# Redesigning a nanobody against FixK

The target was FixK, a transcriptional regulator from Bacillota, in a sequence that may represent a single domain. The binding site lay mainly on its β-strands, along with neighboring loops and part of a helix.

Target sequence: MMSILAQKSLLLSSKIRHISKRTTREKLLSYLYEQASASQSTQFIIPFNRQELADYLCVDRSAMSNELSKLQQEGILSFHKSAFKLIEYKQHKN

Starting nanobody: QVQLVESGGGLVQVGGSLRLSCVVSGSVDDGYFIGWYRQAPGKRREMVADIDYRGTTTYAGSVKGRFTISRDNAKKTSYLQMNNVKPEDTGVYYCRLLDDGEYWGQGTQVTVSS

This is the structural model for those sequences.
Amino acid sequence: MMSILAQKSLLLSSKIRHISKRTTREKLLSYLYEQASASQSTQFIIPFNRQELADYLCVDRSAMSNELSKLQQEGILSFHKSAFKLIEYKQHKN
Amino acid sequence: QVQLVESGGGLVQVGGSLRLSCVVSGSVDDGYFIGWYRQAPGKRREMVADIDYRGTTTYAGSVKGRFTISRDNAKKTSYLQMNNVKPEDTGVYYCRLLDDGEYWGQGTQVTVSS
């Protein structure tokens, strides 16, 4: 059973990994792929609205929303509210 | 409030066909995601197929080429067409909807007999 301190450590480590990415696109995809892997599904919900996600990833909300739209147009993902589907998802191995 | 009602389950012979339906009711726009999952006795619930609002589909390897997921937004209904069924397809089939939350139906039993 994971302690509260261990859970906080895992969350902070994940957040540091995502915000270390250089572009908004890289930050978004890194986060979304991690969520898909954790849920073992290409369709999942996230625990953030758009502002909360932008804050979590340390990116501009408008830039993030534009990037999400571009990713959808490119056929990489689709989204609706808090739900996401990764269309060209392949299980990533570290 | 979103409710999902599955129907169309029952007994089907090996190699036969069956079509499951999932009717979506309540306050929901057409942007939701739909998935079909199944659970055999003693096993974990597993994804069978899913479809987004754009019609993009994904299938589990075990059903690819035999099952087809579709949706009719006008009727707020998703279908799972099951062809060439096998004994391992036996289980309770659940419809899942994603938007701001996750919603499940109560499930419909499919039993494949020889």

Residues are numbered sequentially along each chain, not by an antibody scheme. All structures and effects on binding described here came from computation rather than experiment. Each mutant was made from, and compared with, the best nanobody so far, called the incumbent.

## Mutant 1

Glycine 31 in CDR1 was changed to lysine, and glycine 101 in CDR3 also to lysine. The glycines had only grazed target His80 and Ile45, respectively. The pair was predicted to strengthen binding and became the incumbent.

Lys31 packed against His80, while Lys101 stayed peripheral. Binder Asp100 traded hydrogen bonds to target Ser82 for a salt bridge with Lys81. The added packing may have helped, but neither lysine was tested alone.

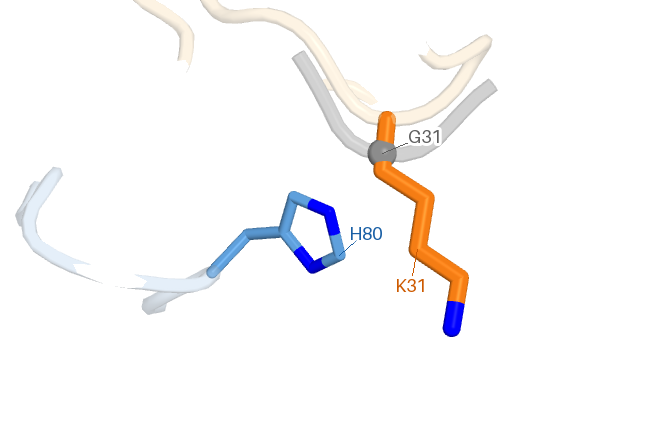
Glycine 31 to lysine beside target His80, with the old side chain gray, the new one orange and target residues blue. Here and below, any dashes link polar atoms that lie close in one sampled model; some don't hold up in repeat predictions, and the text doesn't count them.

## Mutant 2

Glycine 35 in CDR1, in slight contact with target Gln43, was changed to leucine. This was computed to be unfavorable.

Leu35 packed on Gln43, but hydrogen bonds from binder Ile34 to Gln43 and from binder Tyr37 to target Ser41 disappeared. The larger side chain probably crowded its neighbors.

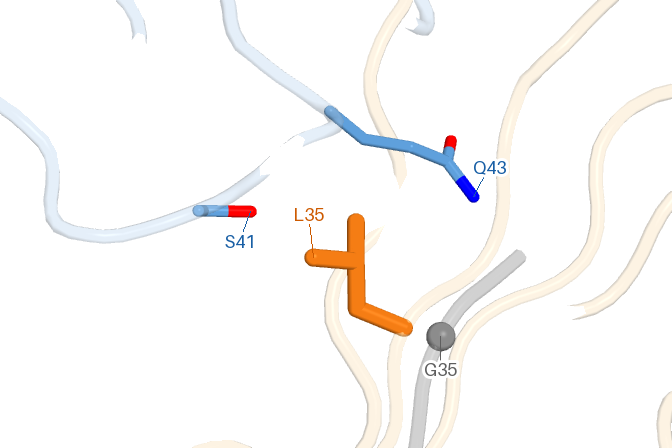
Glycine 35 to leucine, with target Ser41 and Gln43.

## Mutant 3

Next came aspartate 52 to glutamine in CDR2. The aspartate had hydrogen-bonded to target Ser78 and rested against Lys85. The replacement was expected to reduce affinity.

Gln52 barely reached either residue, and binder Tyr53 lost its hydrogen bond to target Gln72. A short, negative side chain apparently suited this spot between a hydroxyl and a lysine better than a longer, neutral one.

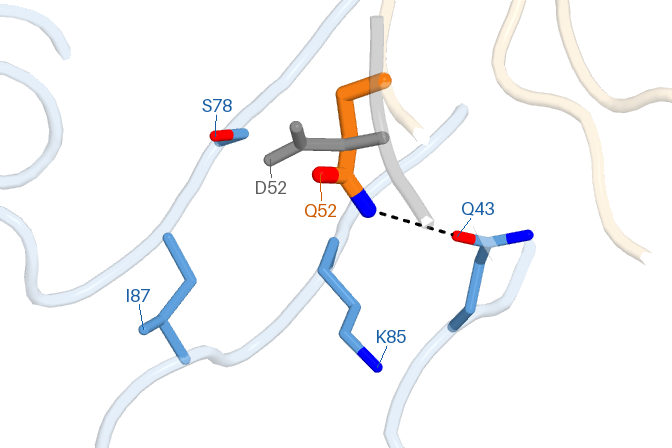
Aspartate 52 to glutamine, with target Gln43, Ser78 and Lys85.

## Mutant 4

Isoleucine 34 in CDR1, whose backbone hydrogen-bonded to target Gln43, was changed to threonine. Binding was predicted to strengthen, and this mutant became the incumbent.

Thr34 hardly touched Gln43, which instead bonded to the backbone of binder Ile51. The contacts did not clearly explain the gain; a small shift in the loops was one possibility.

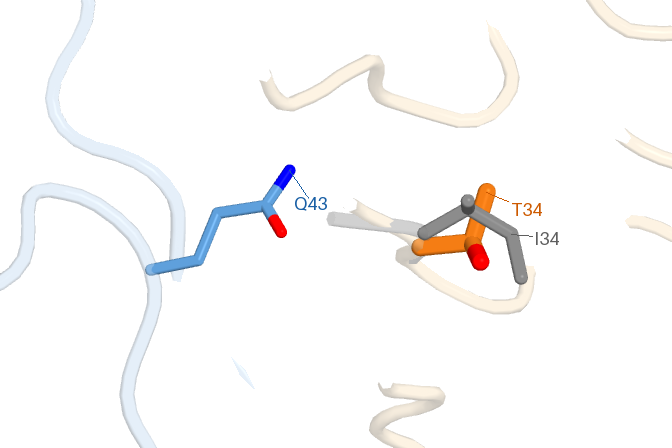
Isoleucine 34 to threonine, with target Gln43.

## Mutant 5

Phenylalanine 33 in CDR1 was changed to isoleucine. Its ring had lain against target Gln43, Ser78, Phe79, Ala83, Phe84 and Lys85. The replacement was computed to be strongly unfavorable.

Ile33 no longer packed on Ser78 or Phe79, and binder Asp50, Ile51 and Tyr53 lost hydrogen bonds. Hydrophobicity alone seemed insufficient: a branched side chain could not cover the strands as the flat ring had.

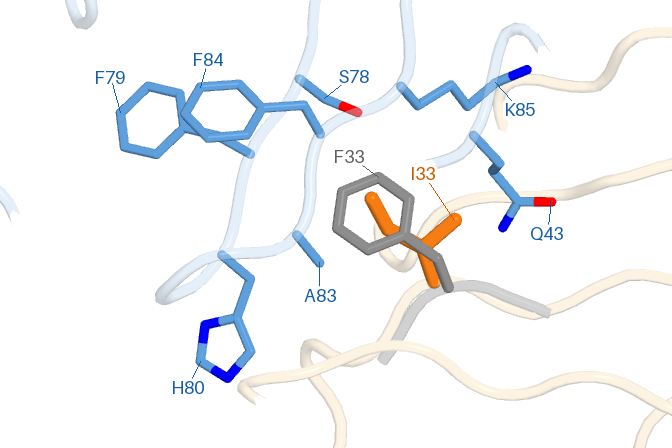
Phenylalanine 33 to isoleucine, with target Gln43, Ser78, Phe79, Ala83, Phe84 and Lys85.

## Mutant 6

This mutant combined lysine 31 to leucine with aspartate 52 to tyrosine. The lysine had packed on target His80, and the aspartate had engaged Ser78 and Lys85. Affinity was expected to fall sharply.

No reliable bound arrangement emerged. A bulky ring may not have fitted at position 52, consistent with mutant 3, although Leu31 could have contributed.

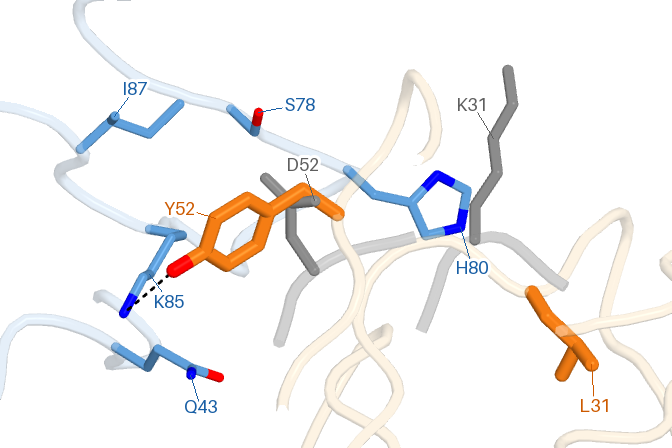
Aspartate 52 to tyrosine and lysine 31 to leucine, with target Ser78, His80 and Lys85.

## Mutant 7

Lysine 31, against target His80, was returned to glycine, and threonine 34, at the edge of target Gln43, to isoleucine. Together these were predicted to weaken binding.

Gly31 gave up the packing on His80, and Ile34 only brushed Gln43. Since threonine had outperformed isoleucine in mutant 4, the loss could not be assigned to position 31 alone.

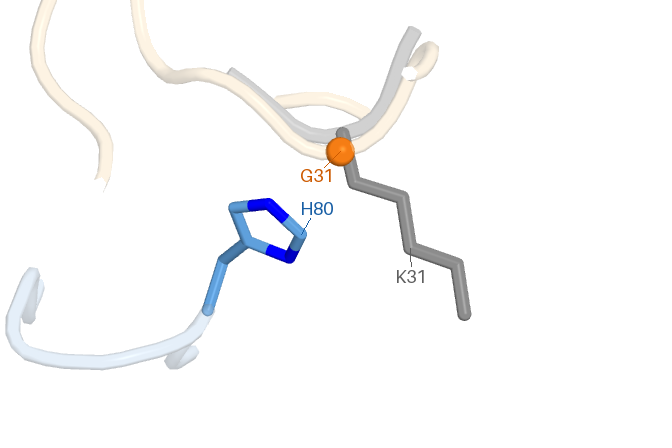
Lysine 31 to glycine, with target His80.

## Mutant 8

Lysine 31, on target His80, was changed to arginine, and tyrosine 53 in CDR2 to leucine. The tyrosine had packed on target Phe79 and hydrogen-bonded to its backbone and to Gln72. The combination was computed to be highly unfavorable.

Arg31 kept the His80 packing and added a backbone hydrogen bond, though binder Asp29 lost its bond to His80. Leu53 packed only on His80. Losing tyrosine's ring and hydroxyl was the likelier cause.

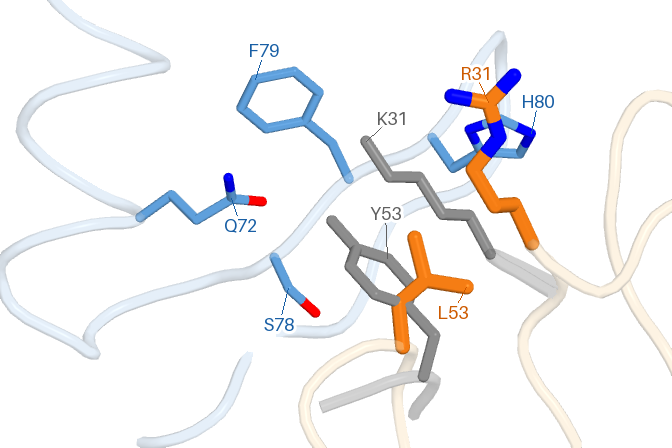
Tyrosine 53 to leucine and lysine 31 to arginine, with target Gln72, Phe79 and His80.

## Mutant 9

Phenylalanine 33, spread across the target's strands, was changed to arginine, and threonine 58 in CDR2, hydrogen-bonded to target Lys85, to phenylalanine. Binding was predicted to weaken greatly.

The nanobody could not be placed with confidence. Both replacements plausibly disturbed the surroundings of Lys85, one bringing a like charge and the other removing a hydroxyl partner.

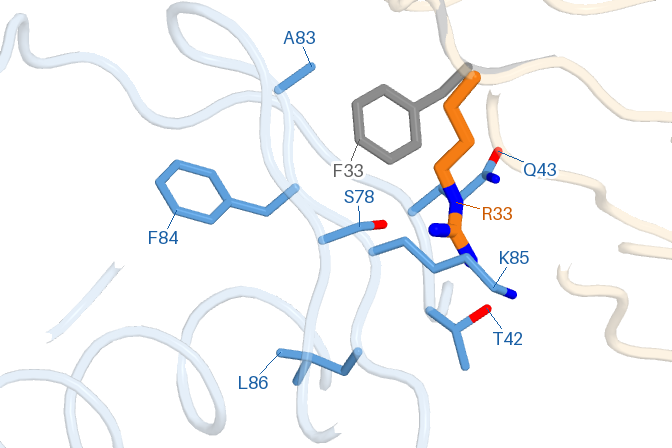
Phenylalanine 33 to arginine, overlaid on the earlier design's pose, with target Gln43, Phe84 and Lys85.

## Mutant 10

Aspartate 52 to tryptophan was paired with arginine 96 to serine in CDR3. The aspartate had contacted target Ser78 and Lys85, and the arginine had hydrogen-bonded to target Ser41 and the Gln43 backbone. The pair was expected to reduce affinity severely.

The model gave no dependable complex. Tryptophan was probably too large and serine too short, but their effects could not be separated.

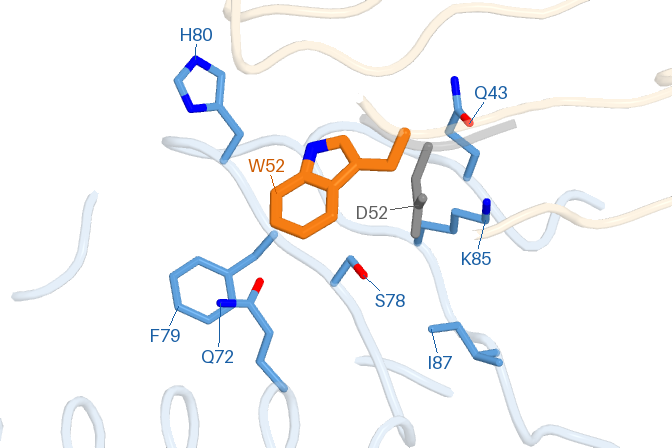
Aspartate 52 to tryptophan, with target Ser78, Phe79 and Lys85.

## Mutant 11

Lysine 31, packed on target His80, was changed to arginine, and aspartate 99 in CDR3 to asparagine. The aspartate had skimmed target Ile45, His80 and Ala83. Predicted binding was essentially unchanged, so the incumbent stayed.

Arg31 preserved the packing, and Asn99 remained marginal. This apparent tolerance of arginine pointed further to Leu53 as the problem in mutant 8.

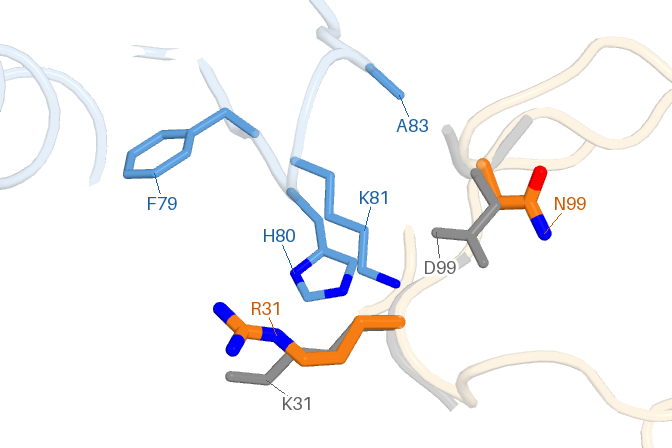
Aspartate 99 to asparagine and lysine 31 to arginine, with target His80 and Ala83.

## Mutant 12

Threonine 58, a hydrogen-bond partner of target Lys85, was changed to serine. The replacement was computed to be neutral and was not adopted.

Ser58 made the same bond, suggesting that threonine's methyl group added little.

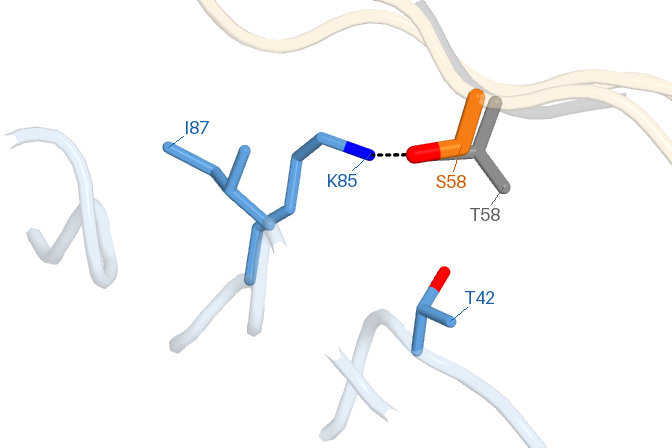
Threonine 58 to serine, with target Thr42, Lys85 and Ile87.

## Mutant 13

Phenylalanine 33 to arginine was tested alone, removing the ring that lay between target Gln43, Phe79 and Lys85. It was predicted to weaken binding drastically.

Again no credible complex formed, so this replacement sufficed to account for mutant 9. A flexible cation near Lys85 was presumably a poor substitute for aromatic packing.

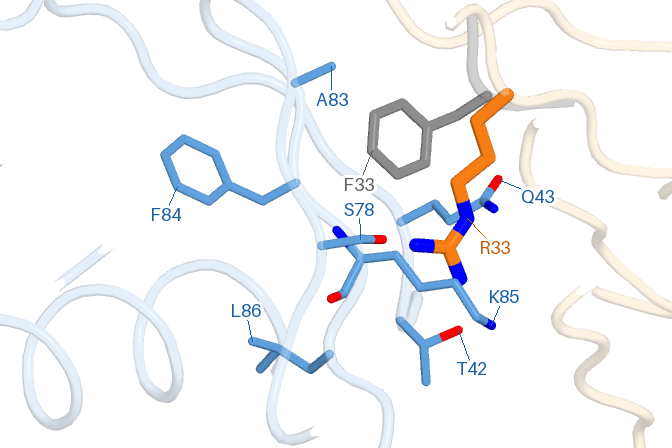
Phenylalanine 33 to arginine alone, overlaid on the earlier design's pose, with target Gln43, Ala83 and Lys85.

## Mutant 14

In CDR2, aspartate 50 was changed to proline and threonine 58 to aspartate. Asp50 had packed on target Gln43, hydrogen-bonded to Thr42 and formed a salt bridge with Lys85, to which Thr58 also bonded. The pair was expected to reduce affinity.

Pro50 kept only the packing, while Asp58 took over both polar interactions. Binder Arg96 lost its bond to target Ser41. Relocating the charge may not have been equivalent, or proline may have strained the backbone.

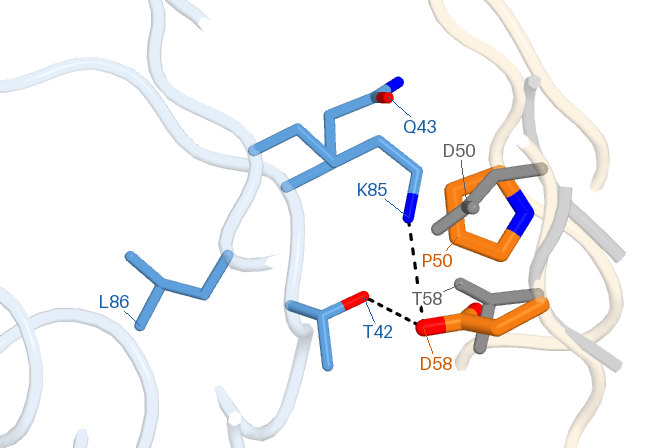
Aspartate 50 to proline and threonine 58 to aspartate, with target Thr42, Gln43 and Lys85.

## Mutant 15

Threonine 56 in CDR2, which rested on target Lys85 and Ile87, was changed to valine. Expected affinity scarcely moved, and the incumbent remained.

The similarly sized valine kept both contacts, implying that the hydroxyl was dispensable. Binder Asp52 and Arg54 gained contacts with target Ser78, without evident benefit.

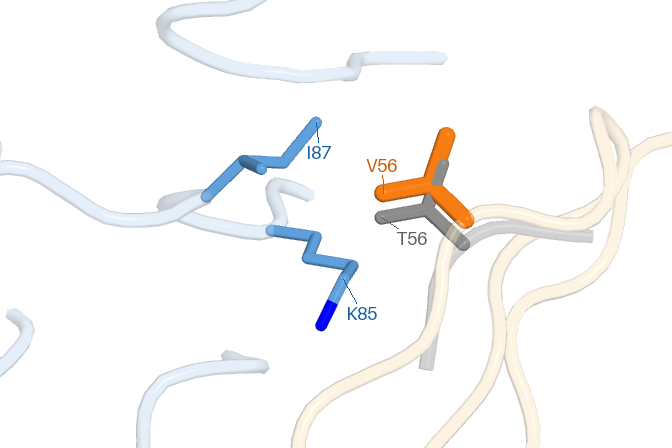
Threonine 56 to valine, with target Lys85 and Ile87.

## Mutant 16

Threonine 56, against target Lys85 and Ile87, was changed to isoleucine, and threonine 58, bonded to Lys85, to serine. The combination was computed to be favorable and became the incumbent.

Ile56 packed on Ile87, Ser58 kept its hydrogen bond, and the Ser78 contacts seen with valine reappeared. Because serine alone had been neutral, the gain probably came from isoleucine, whose extra carbon may have fitted Ile87 better than valine did.

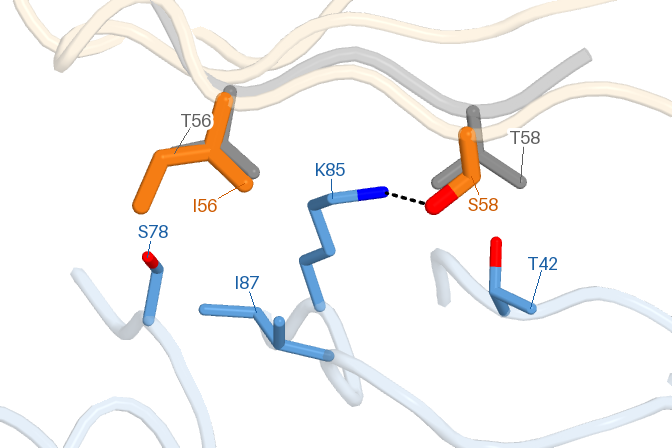
Threonine 56 to isoleucine and threonine 58 to serine, with target Ser78, Lys85 and Ile87.

## Mutant 17

Arginine 54 in CDR2 was changed to valine, and arginine 96 to threonine. The first had packed on target Gln72 and hydrogen-bonded to Ser78 and the Leu77 backbone; the second had bonded to target Ser41 and the Gln43 backbone. Binding was predicted to weaken markedly.

Neither new residue held a stable contact with the target. Both probably lacked arginine's reach, although their shares of the loss were unknown.

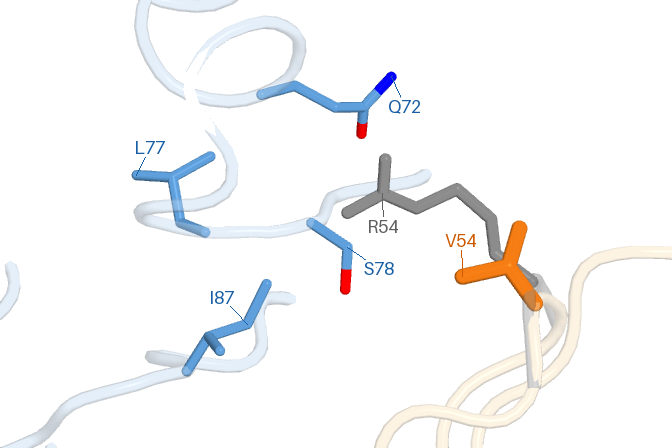
Arginine 54 to valine, with target Gln72, Leu77 and Ser78.

## Mutant 18

Lysine 31, on target His80, was changed to arginine, and isoleucine 56, on target Ile87, back to threonine. These replacements were expected to reduce affinity.

Arg31 still packed on His80, and Thr56 on Lys85 and Ile87, but binder Asp29 lost a salt bridge with target Lys81. As Arg31 had seemed tolerated in mutant 11, losing isoleucine's hydrophobic bulk was the more likely cause.

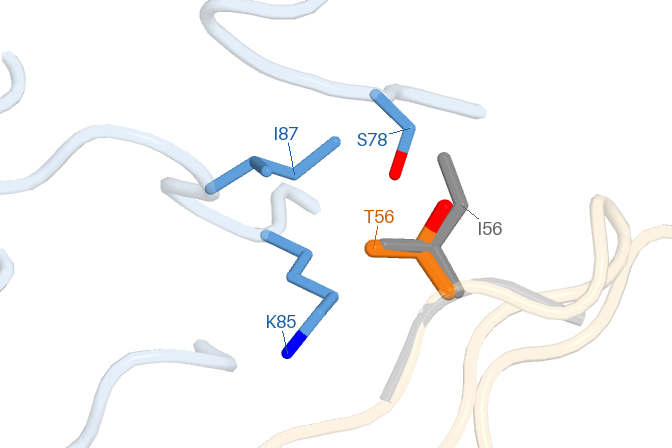
Isoleucine 56 to threonine, with target Ser78, Lys85 and Ile87.

## Mutant 19

Aspartate 99 was changed to asparagine and lysine 101 to glycine. Both had grazed target Ile45, and the aspartate also Ala83. The computed effect was negligible, leaving the incumbent in place.

Both positions stayed peripheral, although binder Asp100 lost its salt bridge with target Lys81. This hinted that Lys31 had mattered more than Lys101 in mutant 1.

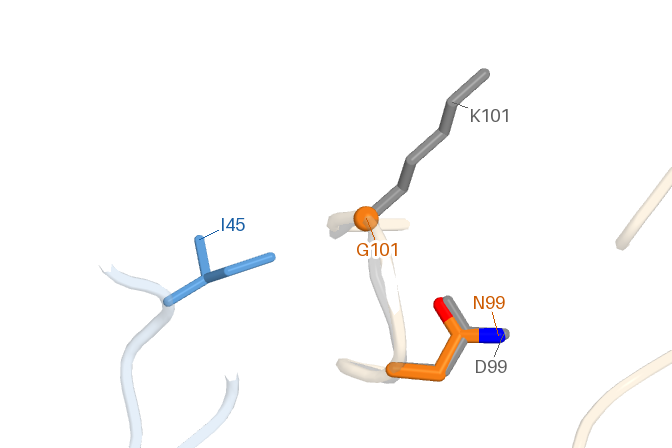
Aspartate 99 to asparagine and lysine 101 to glycine, with target Ile45.

## The resulting nanobody

The best design was mutant 16, carrying Lys31, Thr34, Ile56, Ser58 and Lys101. It was predicted to bind far more strongly than the starting nanobody, with moderate confidence in the modelled interface.

Final sequence: QVQLVESGGGLVQVGGSLRLSCVVSGSVDDKYFTGWYRQAPGKRREMVADIDYRGITSYAGSVKGRFTISRDNAKKTSYLQMNNVKPEDTGVYYCRLLDDKEYWGQGTQVTVSS

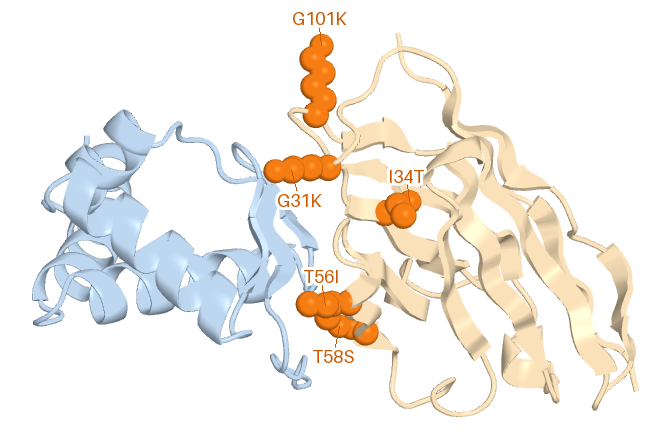
The final complex, with the target pale blue, the binder pale orange and side chains that differ from the start as orange spheres.

## What the target wanted from a binder

The predictions favored an aromatic ring at binder position 33 across the target's strands, and a short acid at 52 beside target Ser78 and Lys85. They also favored isoleucine at 56 against target Ile87, and threonine over isoleucine at 34. Serine or threonine at 58 served equally as a partner for Lys85.

Evidence from paired replacements supported binder Tyr53 against target Gln72 and Phe79, Asp50 near target Lys85, and a long side chain at 31 on target His80. It also supported keeping Arg54 and Arg96, which reached the target's backbone. Binder positions 99 and 101 appeared tolerant.

The changes to avoid, according to the predictions, were removing the ring at 33, enlarging residue 35 or 52, and shortening both arginines. Added contacts did not by themselves guarantee better predicted binding, particularly when neighboring hydrogen bonds were lost.